# Editing a nanobody against a phage head-tail connector protein

The target, a phage gp6-like head-tail connector protein: MELEILQDLKNYFGDDYEEEQESTLLFCIKRSIKSFKNKRNYPSAYPQIMIEKDMDKYYSCLLDLSLYWAIKQGYEFQGSHSENSTNRSWESESEIYSLHNVIPIARIL

The starting nanobody, numbered sequentially rather than by an antibody scheme: ELQLVESGGGLVQAGGSLTVSCAASGFTISEYNMGWSRQAPGKERELVAGIFDDGVTVYADTVKGRFTISRDNAKNTLYLQMNSLKPEDTAMYYCARFGLSRRSGRPRDYWGQGTQVTVSG

Predicted complex (target, then binder):
């Protein structure tokens, strides 16, 4: 998962990507995964295979979170993503979670 | 001006513990993402642990649960507590300041000279 996100970030940055940035991007990806798992709040007994499937379902959210943190590090990109593309811009992780309909898993008290 | 000085490396037995320190000068560590990288002979440098400016920590899977990154902002010092050390942890450990400078500047990680950690076993 982390390596797939890293490749997609490199594709997003295109010509703006520099190899010296790889460690910083991996740092942002690890933060994004940590944030997503905390937001989903999986029960301690939740099977690892189910967590992986859940993360696959929300892959685009993980990608947006990773890009959000990279942009906060001051990464520049000149995304000509297509004629219909818009620059991605988020004010918070909460906005990203709302856009992807990510909510905590329901808890039984 | 800008300095990162690592210390506290040494020889330790497998299963043992060690803390390495990084004294920073020329900038305020709490304003930057900081971390530890390591490089074993003949291998690429790898991220070990990081702490974001807001205090959130991240770890490489190979050290998670064994290593703890922390900082003392009053002393402008970064720490890595290493427990349950394995021979595979043998490397030069580098303190790093991560992140991009400005739009006109290159993205730049800054690191010190490193401190050697050797785990026998």
């Amino acid at each position: 998962m982390e390596l797939e996100i890293l490749q997609d970030l490199k594709n997003y940055f295109g010509d703006d990507y520099e190899e010296e940035q790889e460690s910083t991007l991996l740092f942002c990806i690890k933060r994004s995964i940590k944030s997503f798992k905390n937001k989903r709040n999986y029960p301690s007994a939740y099977p690892q295979i189910m967590i992986e499937k859940d993360m696959d379902k929300y892959y685009s959210c993980l990608l947006d979170l990773s890009l959000y943190w990279a942009i906060k590090q001051g990464y520049e990109f000149q995304g000509s993503h297509s004629e219909n593309s818009t620059n991605r811009s988020w004010e918070s992780e909460s906005e990203i979670y709302s856009l992807h309909n990510v909510i905590p898993i329901a808890r039984i008290l | 001006e800008l300095q990162l000085v690592e210390s506290g490396g040494g020889l330790v037995q497998a299963g043992g513990s060690l803390t390495v320190s990084c004294a920073a000068s020329g900038f305020t560590i709490s304003e930057y993402n900081m971390g530890w990288s390591r490089q074993a002979p003949g291998k690429e440098r790898e991220l070990v642990a990081g702490i974001f400016d807001d205090g959130v920590t991240v770890y490489a899977d190979t050290v998670k649960g064994r290593f703890t990154i922390s900082r003392d902002n009053a002393k402008n010092t970064l720490y890595l507590q290493m427990n349950s050390l394995k021979p595979e942890d043998t490397a030069m450990y580098y303190c790093a300041r991560f992140g991009l400078s400005r739009r006109s500047g290159r993205p730049r990680d800054y690191w010190g000279q490193g401190t050697q950690v050797t785990v026998s076993g």

The site centred on a target helix bearing Phe27, Lys30, Arg31 and Lys34. The nanobody's CDR2 loop lay against these residues, with framework Leu47 also on Phe27. Its CDR1 and CDR3 loops both reached target Gln73, and CDR3 also met target Thr24. Every structure and binding outcome here was computed, not measured. Each variant was made from the best design so far, called the template.

1. D54L, S104R and D109S replaced a salt bridge to target Arg31, a glancing contact with Glu76 and a hydrogen bond to Thr24, respectively. The variant was predicted to bind far less tightly than the template. It could not be placed reliably on the target. Losing both aspartates' polar contacts was a plausible cause.

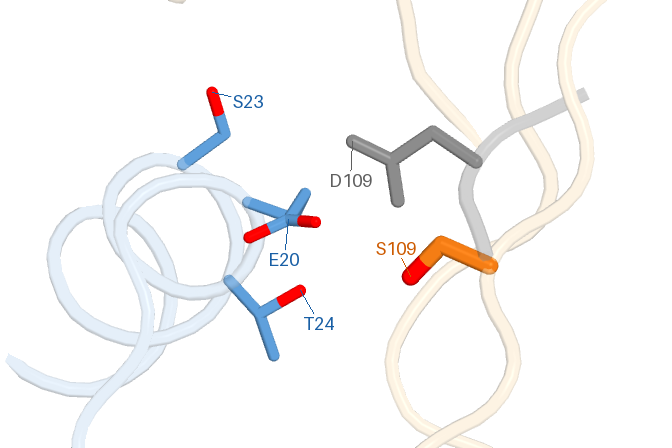
D109S beside target Glu20, Ser23 and Thr24, with the old side chain gray, the new one orange and target residues blue. The close-ups each come from a single predicted structure, whose polar contacts are dashed; some don't hold up in repeat predictions, and the text doesn't count them.

2. D54Y, Y59F and R103D changed the partner of target Arg31, a tyrosine that grazed target Lys30, and an arginine with no stable contact. In silico, these edits lowered affinity greatly. No dependable pose emerged. Suspicion again fell on losing binder Asp54, although neither variant isolated it.

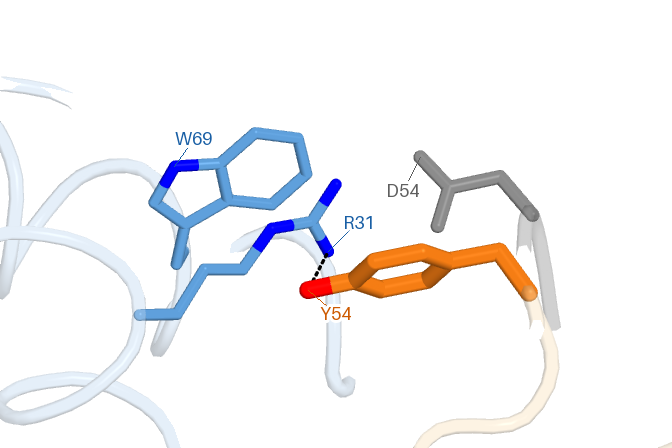
D54Y with target Arg31 and Trp69.

3. G50V and V58E altered a glycine that brushed target Phe27 and a valine resting on Phe27, Lys30 and Arg31. The short version: likely worse binding. The modelled placement was uncertain. Valine may have crowded the target's ring, or glutamate may have put a charge where nonpolar packing was needed.

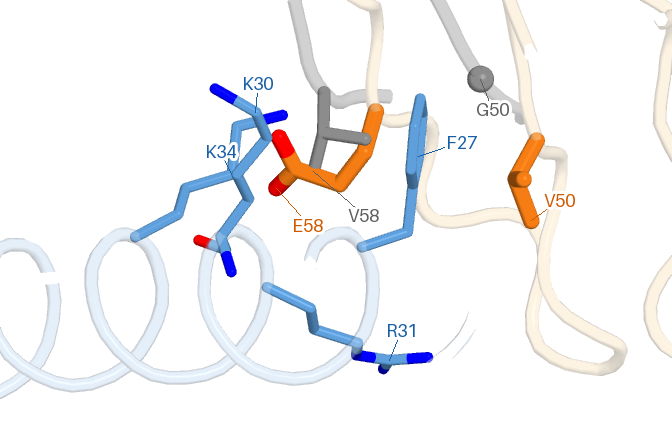
V58E and G50V with target Phe27, Lys30, Arg31 and Lys34.

4. V56Y and L100Q replaced a valine against target Arg31 and a leucine against target Gln73 and Gly74. The pair seemed to leave predicted affinity higher, and this variant became the template. Binder Tyr56 lay against both Arg31 and Lys34, while Gln100 kept only the Gln73 contact. An aromatic ring offers long basic side chains a broad surface, which may explain the gain, though either edit could have contributed.

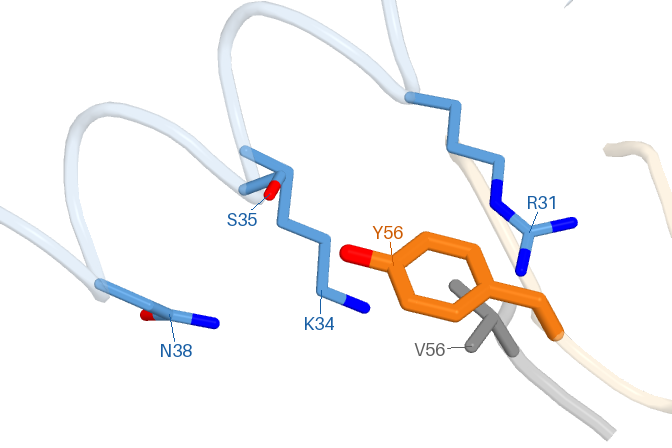
V56Y with target Arg31, Lys34, Ser35 and Asn38.

5. T57Y and G99Q changed a threonine whose backbone bonded to target Lys34 and a glycine just touching target Thr24. What they produced in the model was weaker binding. Binder Tyr57 kept the backbone hydrogen bond, Gln99 only skimmed target Gln21 and Thr24, and binder Arg106 left target Glu18. The added bulk apparently gained little and may have shifted CDR3.

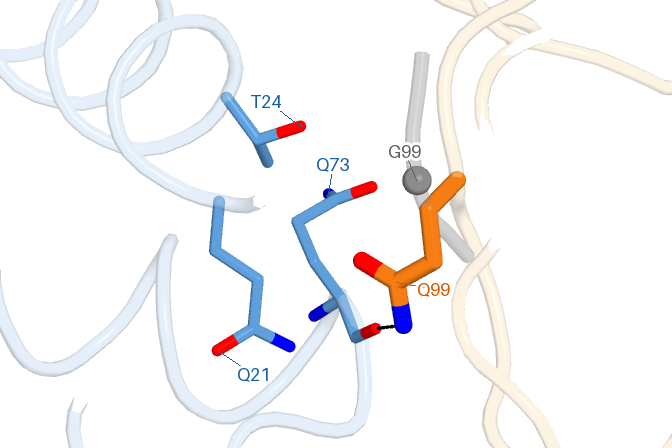
G99Q with target Gln21, Thr24 and Gln73.

6. N33Q and F52S lengthened a side chain hydrogen-bonded to target Gln73 and removed a ring lying against target Phe27 and Arg31. The variant was expected to bind much less tightly than the template. Its position on the target was unresolved. Serine cannot fill a phenyl ring's space, and glutamine may have overshot its partner, but their effects were inseparable.

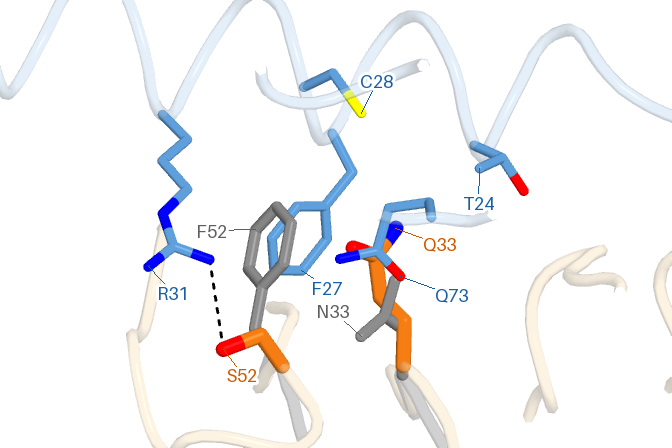
F52S and N33Q with target Thr24, Phe27, Cys28, Arg31 and Gln73.

7. M34V and Y56D replaced a methionine at the edge of target Phe27 and the tyrosine on target Arg31 and Lys34. In silico, the edits lowered affinity. Binder Val34 still grazed Phe27, and Asp56 formed salt bridges with both basic residues. CDR3 even gained hydrogen bonds to target Thr24 and Lys72, so the contacts did not readily explain the result. Charged groups pay a price for shedding water, and these bridges may have been worth less than the ring's packing.

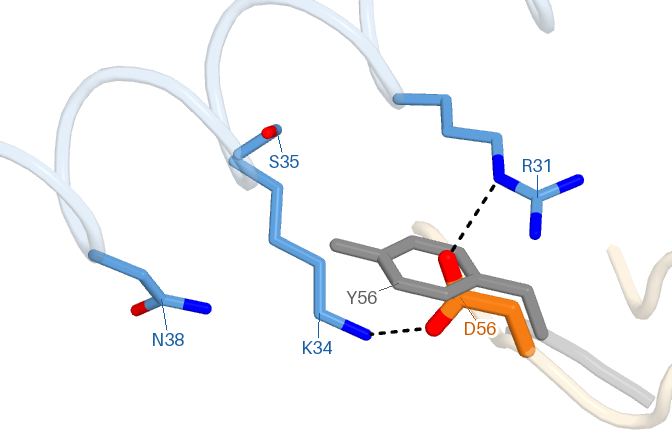
Y56D with target Arg31, Lys34, Ser35 and Asn38.

8. Y56S, G99Q and Q100S changed that same tyrosine, the glycine near target Thr24 and the glutamine against target Gln73. In short, binding was predicted to be far worse. No reliable complex was obtained. Two shortened side chains may have sacrificed packing, and G99Q had already appeared in a poorer variant.

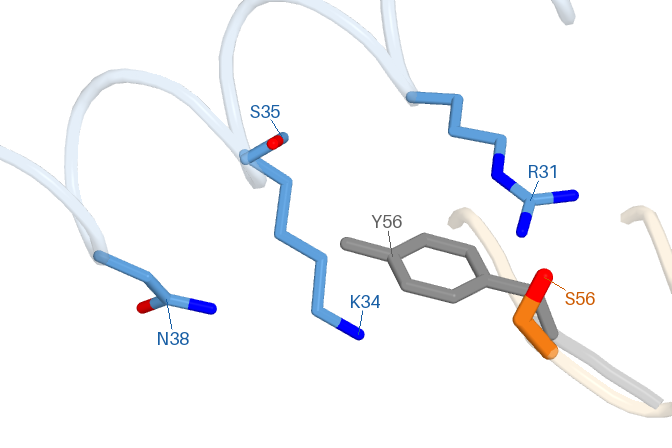
Y56S, laid onto the earlier design's pose, with target Arg31, Lys34, Ser35 and Asn38.

9. S101G and S104R replaced two CDR3 serines that had no lasting target contact in the template. They appeared to leave computed affinity higher, and both were carried forward. Binder Gly101 made a backbone-to-backbone hydrogen bond with target Gln73, while Arg104 bonded to the backbone of target Lys72 and lay on Gln73 and Gly74. Binder Arg102 gained a salt bridge to target Asp16 and a backbone bond with Gly74, and binder Gly99 bonded to target Thr24. Glycine's flexibility and arginine's reach may together have seated the loop.

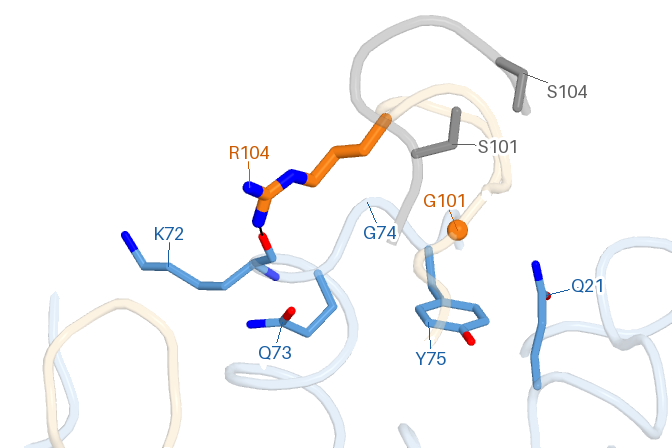
S101G and S104R, with the old binder laid onto the new pose, beside target Gln21 and Lys72 through Tyr75.

10. F98L and R102G changed a ring against target Ser23 and Phe27 and the arginine holding target Asp16 and Gly74. What they produced was essentially unaltered predicted binding, so the template stayed. Binder Leu98 retained Phe27, Gly102 made only faint contacts, and Arg103 lost its hold on target Ile71 and Gly74. Why these losses cost so little was unclear, though one edit might have offset the other.

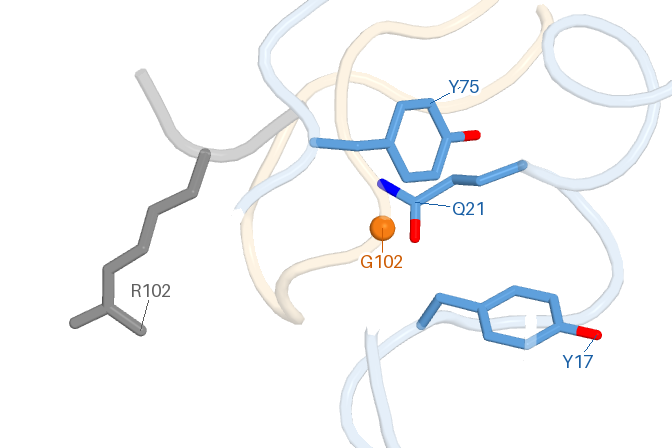
R102G, with the old binder laid onto the new pose, beside target Tyr17, Gln21 and Tyr75.

11. Y56H and R108Y replaced the tyrosine on target Arg31 and Lys34 and an arginine brushing target Glu20. The variant was predicted to bind less tightly than the template. Binder His56 kept both partners, but Tyr108 found none, and binder Arg102 and Arg104 lost contacts with target Gly74. Either the smaller ring or a disturbed CDR3 could have been responsible.

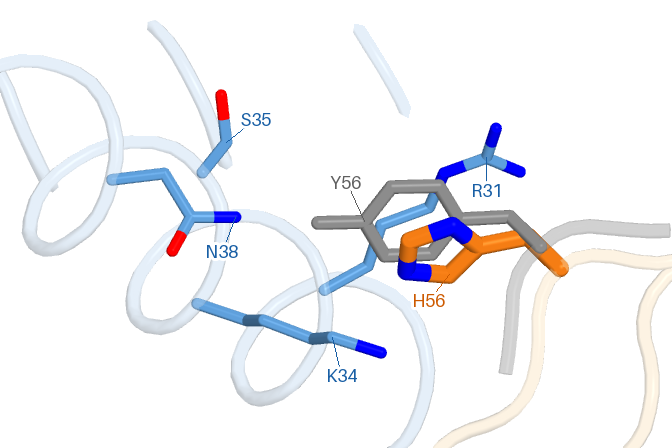
Y56H with target Arg31, Lys34, Ser35 and Asn38.

12. Y56V and F98K removed two rings, one on target Arg31 and Lys34, the other on target Ser23 and Phe27. In silico, affinity fell. Binder Val56 still reached both basic residues, and Lys98 bonded to Ser23 while lying on target Thr24 and Phe27. Binder Pro107 gained target Gln73 and Tyr75, but binder Gly99 and Arg102 lost the bonds acquired in variant 9. A charge beside Phe27 may have unsettled the loop.

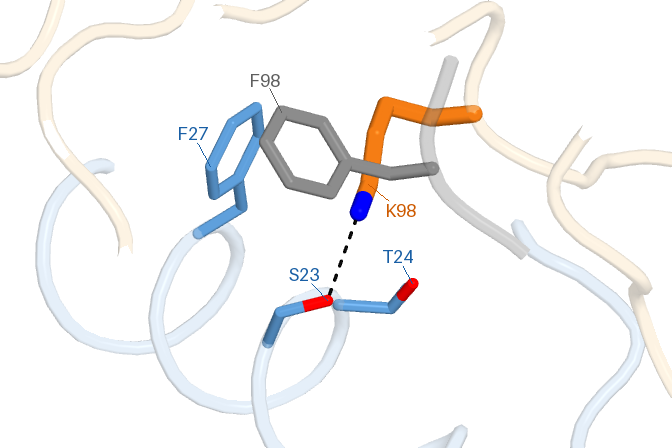
F98K with target Ser23, Thr24 and Phe27.

13. Y32N, F98L and P107F changed the ring on target Ser23 and Phe27, along with a tyrosine and a proline lacking stable contacts. Together they seemed to leave predicted affinity higher, and all three entered the template. Binder Asn32 stayed out of contact, Leu98 kept Phe27, and the Phe107 backbone bonded to target Gln21. Binder Phe52 now reached target Gln73, and binder Arg102 engaged target Asp16 more fully. Replacing proline frees the backbone and restores an amide hydrogen, which may have helped, but no edit was tested alone.

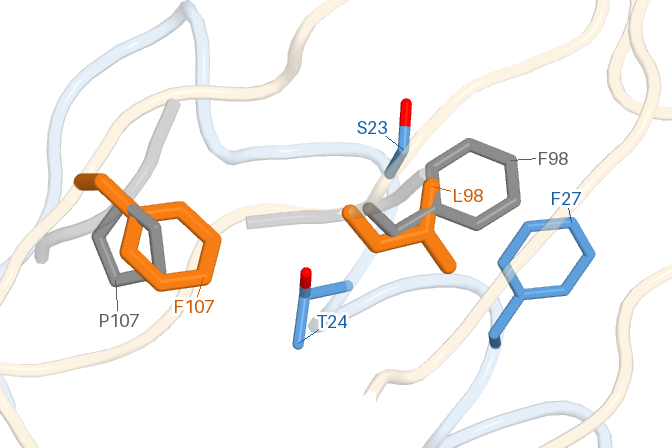
F98L and P107F with target Ser23, Thr24 and Phe27.

14. N33T, F52V and G101Y altered three residues touching target Gln73, of which the phenylalanine also covered target Phe27, Cys28 and Arg31. What they produced in the model was much weaker binding. There was no trustworthy pose to inspect. As in variant 6, changing binder Asn33 and Phe52 may have undermined the centre of the interface, and tyrosine may not have fitted at 101.

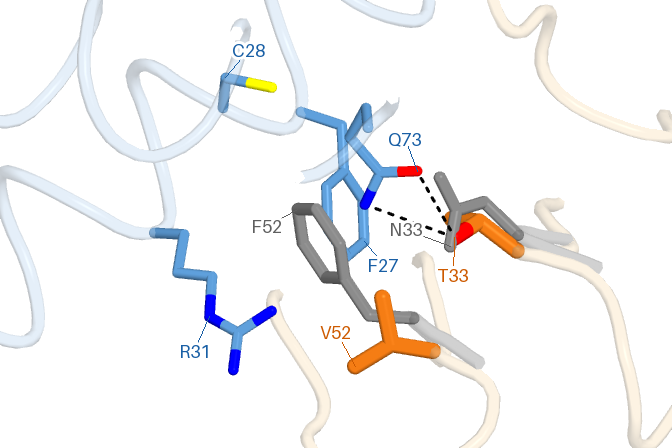
F52V and N33T with target Phe27, Cys28, Arg31 and Gln73.

15. G101A, R106G and D109N changed the glycine bonded to target Gln73, an arginine engaging target Asp15, Asp16 and Glu18, and an aspartate bonded to target Glu20 and Ser23. The variant was expected to bind far less tightly than the template. Binder Ala101 kept its backbone bond, but Gly106 lost steady contact, and Asn109 held Glu20 without Ser23. Binder Phe52 and Arg102 also shed contacts. New packing by binder Phe107 apparently could not make up for a looser hold on the target's acidic loop.

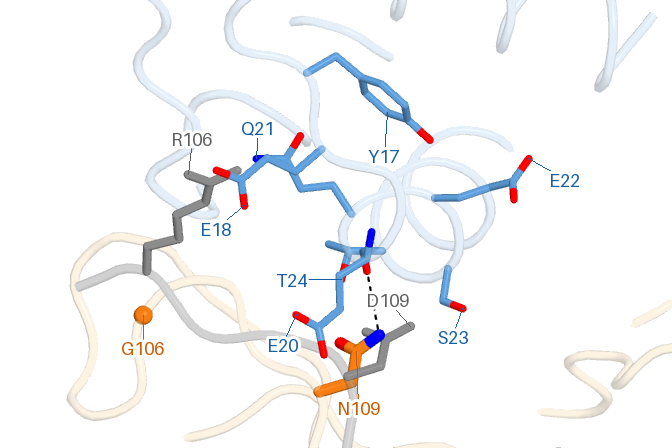
D109N and R106G with target Tyr17, Glu18 and Glu20 through Thr24.

16. T57Y and L98Y replaced the threonine bonded to target Lys34 and the leucine on target Phe27. The short version: predicted binding was worse. Binder Tyr57 preserved the backbone bond, and Tyr98 touched target Ser23 as well as Phe27. Binder Leu47 traded Ser23 for target Lys30, and binder Arg108 lost its salt bridge with target Glu18. The larger side chains may have nudged the nanobody out of position.

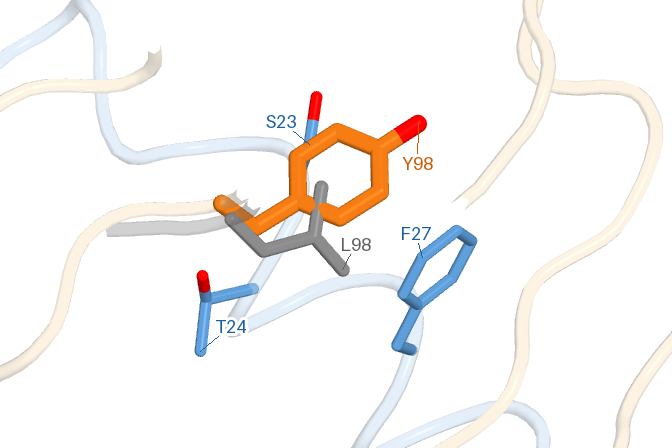
L98Y with target Ser23, Thr24 and Phe27.

The best design was variant 13, which carried Y32N, V56Y, F98L, L100Q, S101G, S104R and P107F and was predicted to bind far better than the start.

Its sequence: ELQLVESGGGLVQAGGSLTVSCAASGFTISENNMGWSRQAPGKERELVAGIFDDGYTVYADTVKGRFTISRDNAKNTLYLQMNSLKPEDTAMYYCARLGQGRRRGRFRDYWGQGTQVTVSG

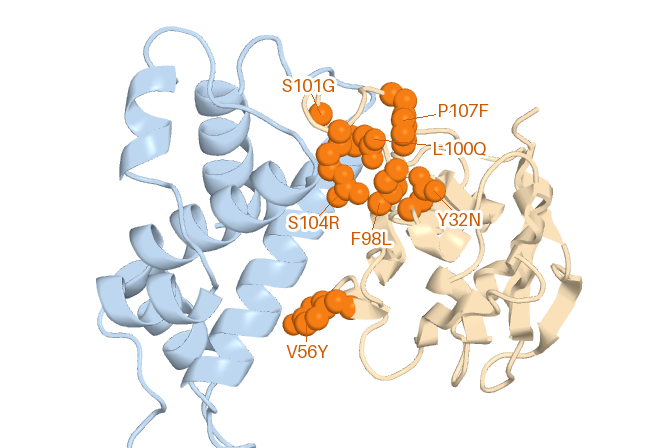
The final complex, with the target pale blue, the binder pale orange and side chains that differ from the start as orange spheres.

At the target helix, the predictions favored nonpolar cover for Phe27, supplied by binder Leu47, Phe52, Val58 and Leu98. Beside that patch, they favored binder Asp54 paired with target Arg31, and binder Tyr56 spread across Arg31 and Lys34.

Around target Lys72 to Gly74, they favored hydrogen bonds from binder Asn33, the long Arg104 side chain and a closely approaching CDR3 backbone with glycine at 101. Along the target's acidic loop, they favored binder arginines at 102, 106 and 108 facing Asp16 and Glu18, although Arg102 was lost once without a net cost. Binder Gly99, Gln100, Phe107 and Asp109 added backbone bonds to target Glu20, Gln21 and Thr24.

Because edits always came in groups, the cautions are inferences. The predictions argued against shrinking binder Phe52 or Tyr56, replacing Asn33, Asp54, Arg106 or Asp109, adding bulk at 57 or 99, and placing a charge against target Phe27 from 58 or 98.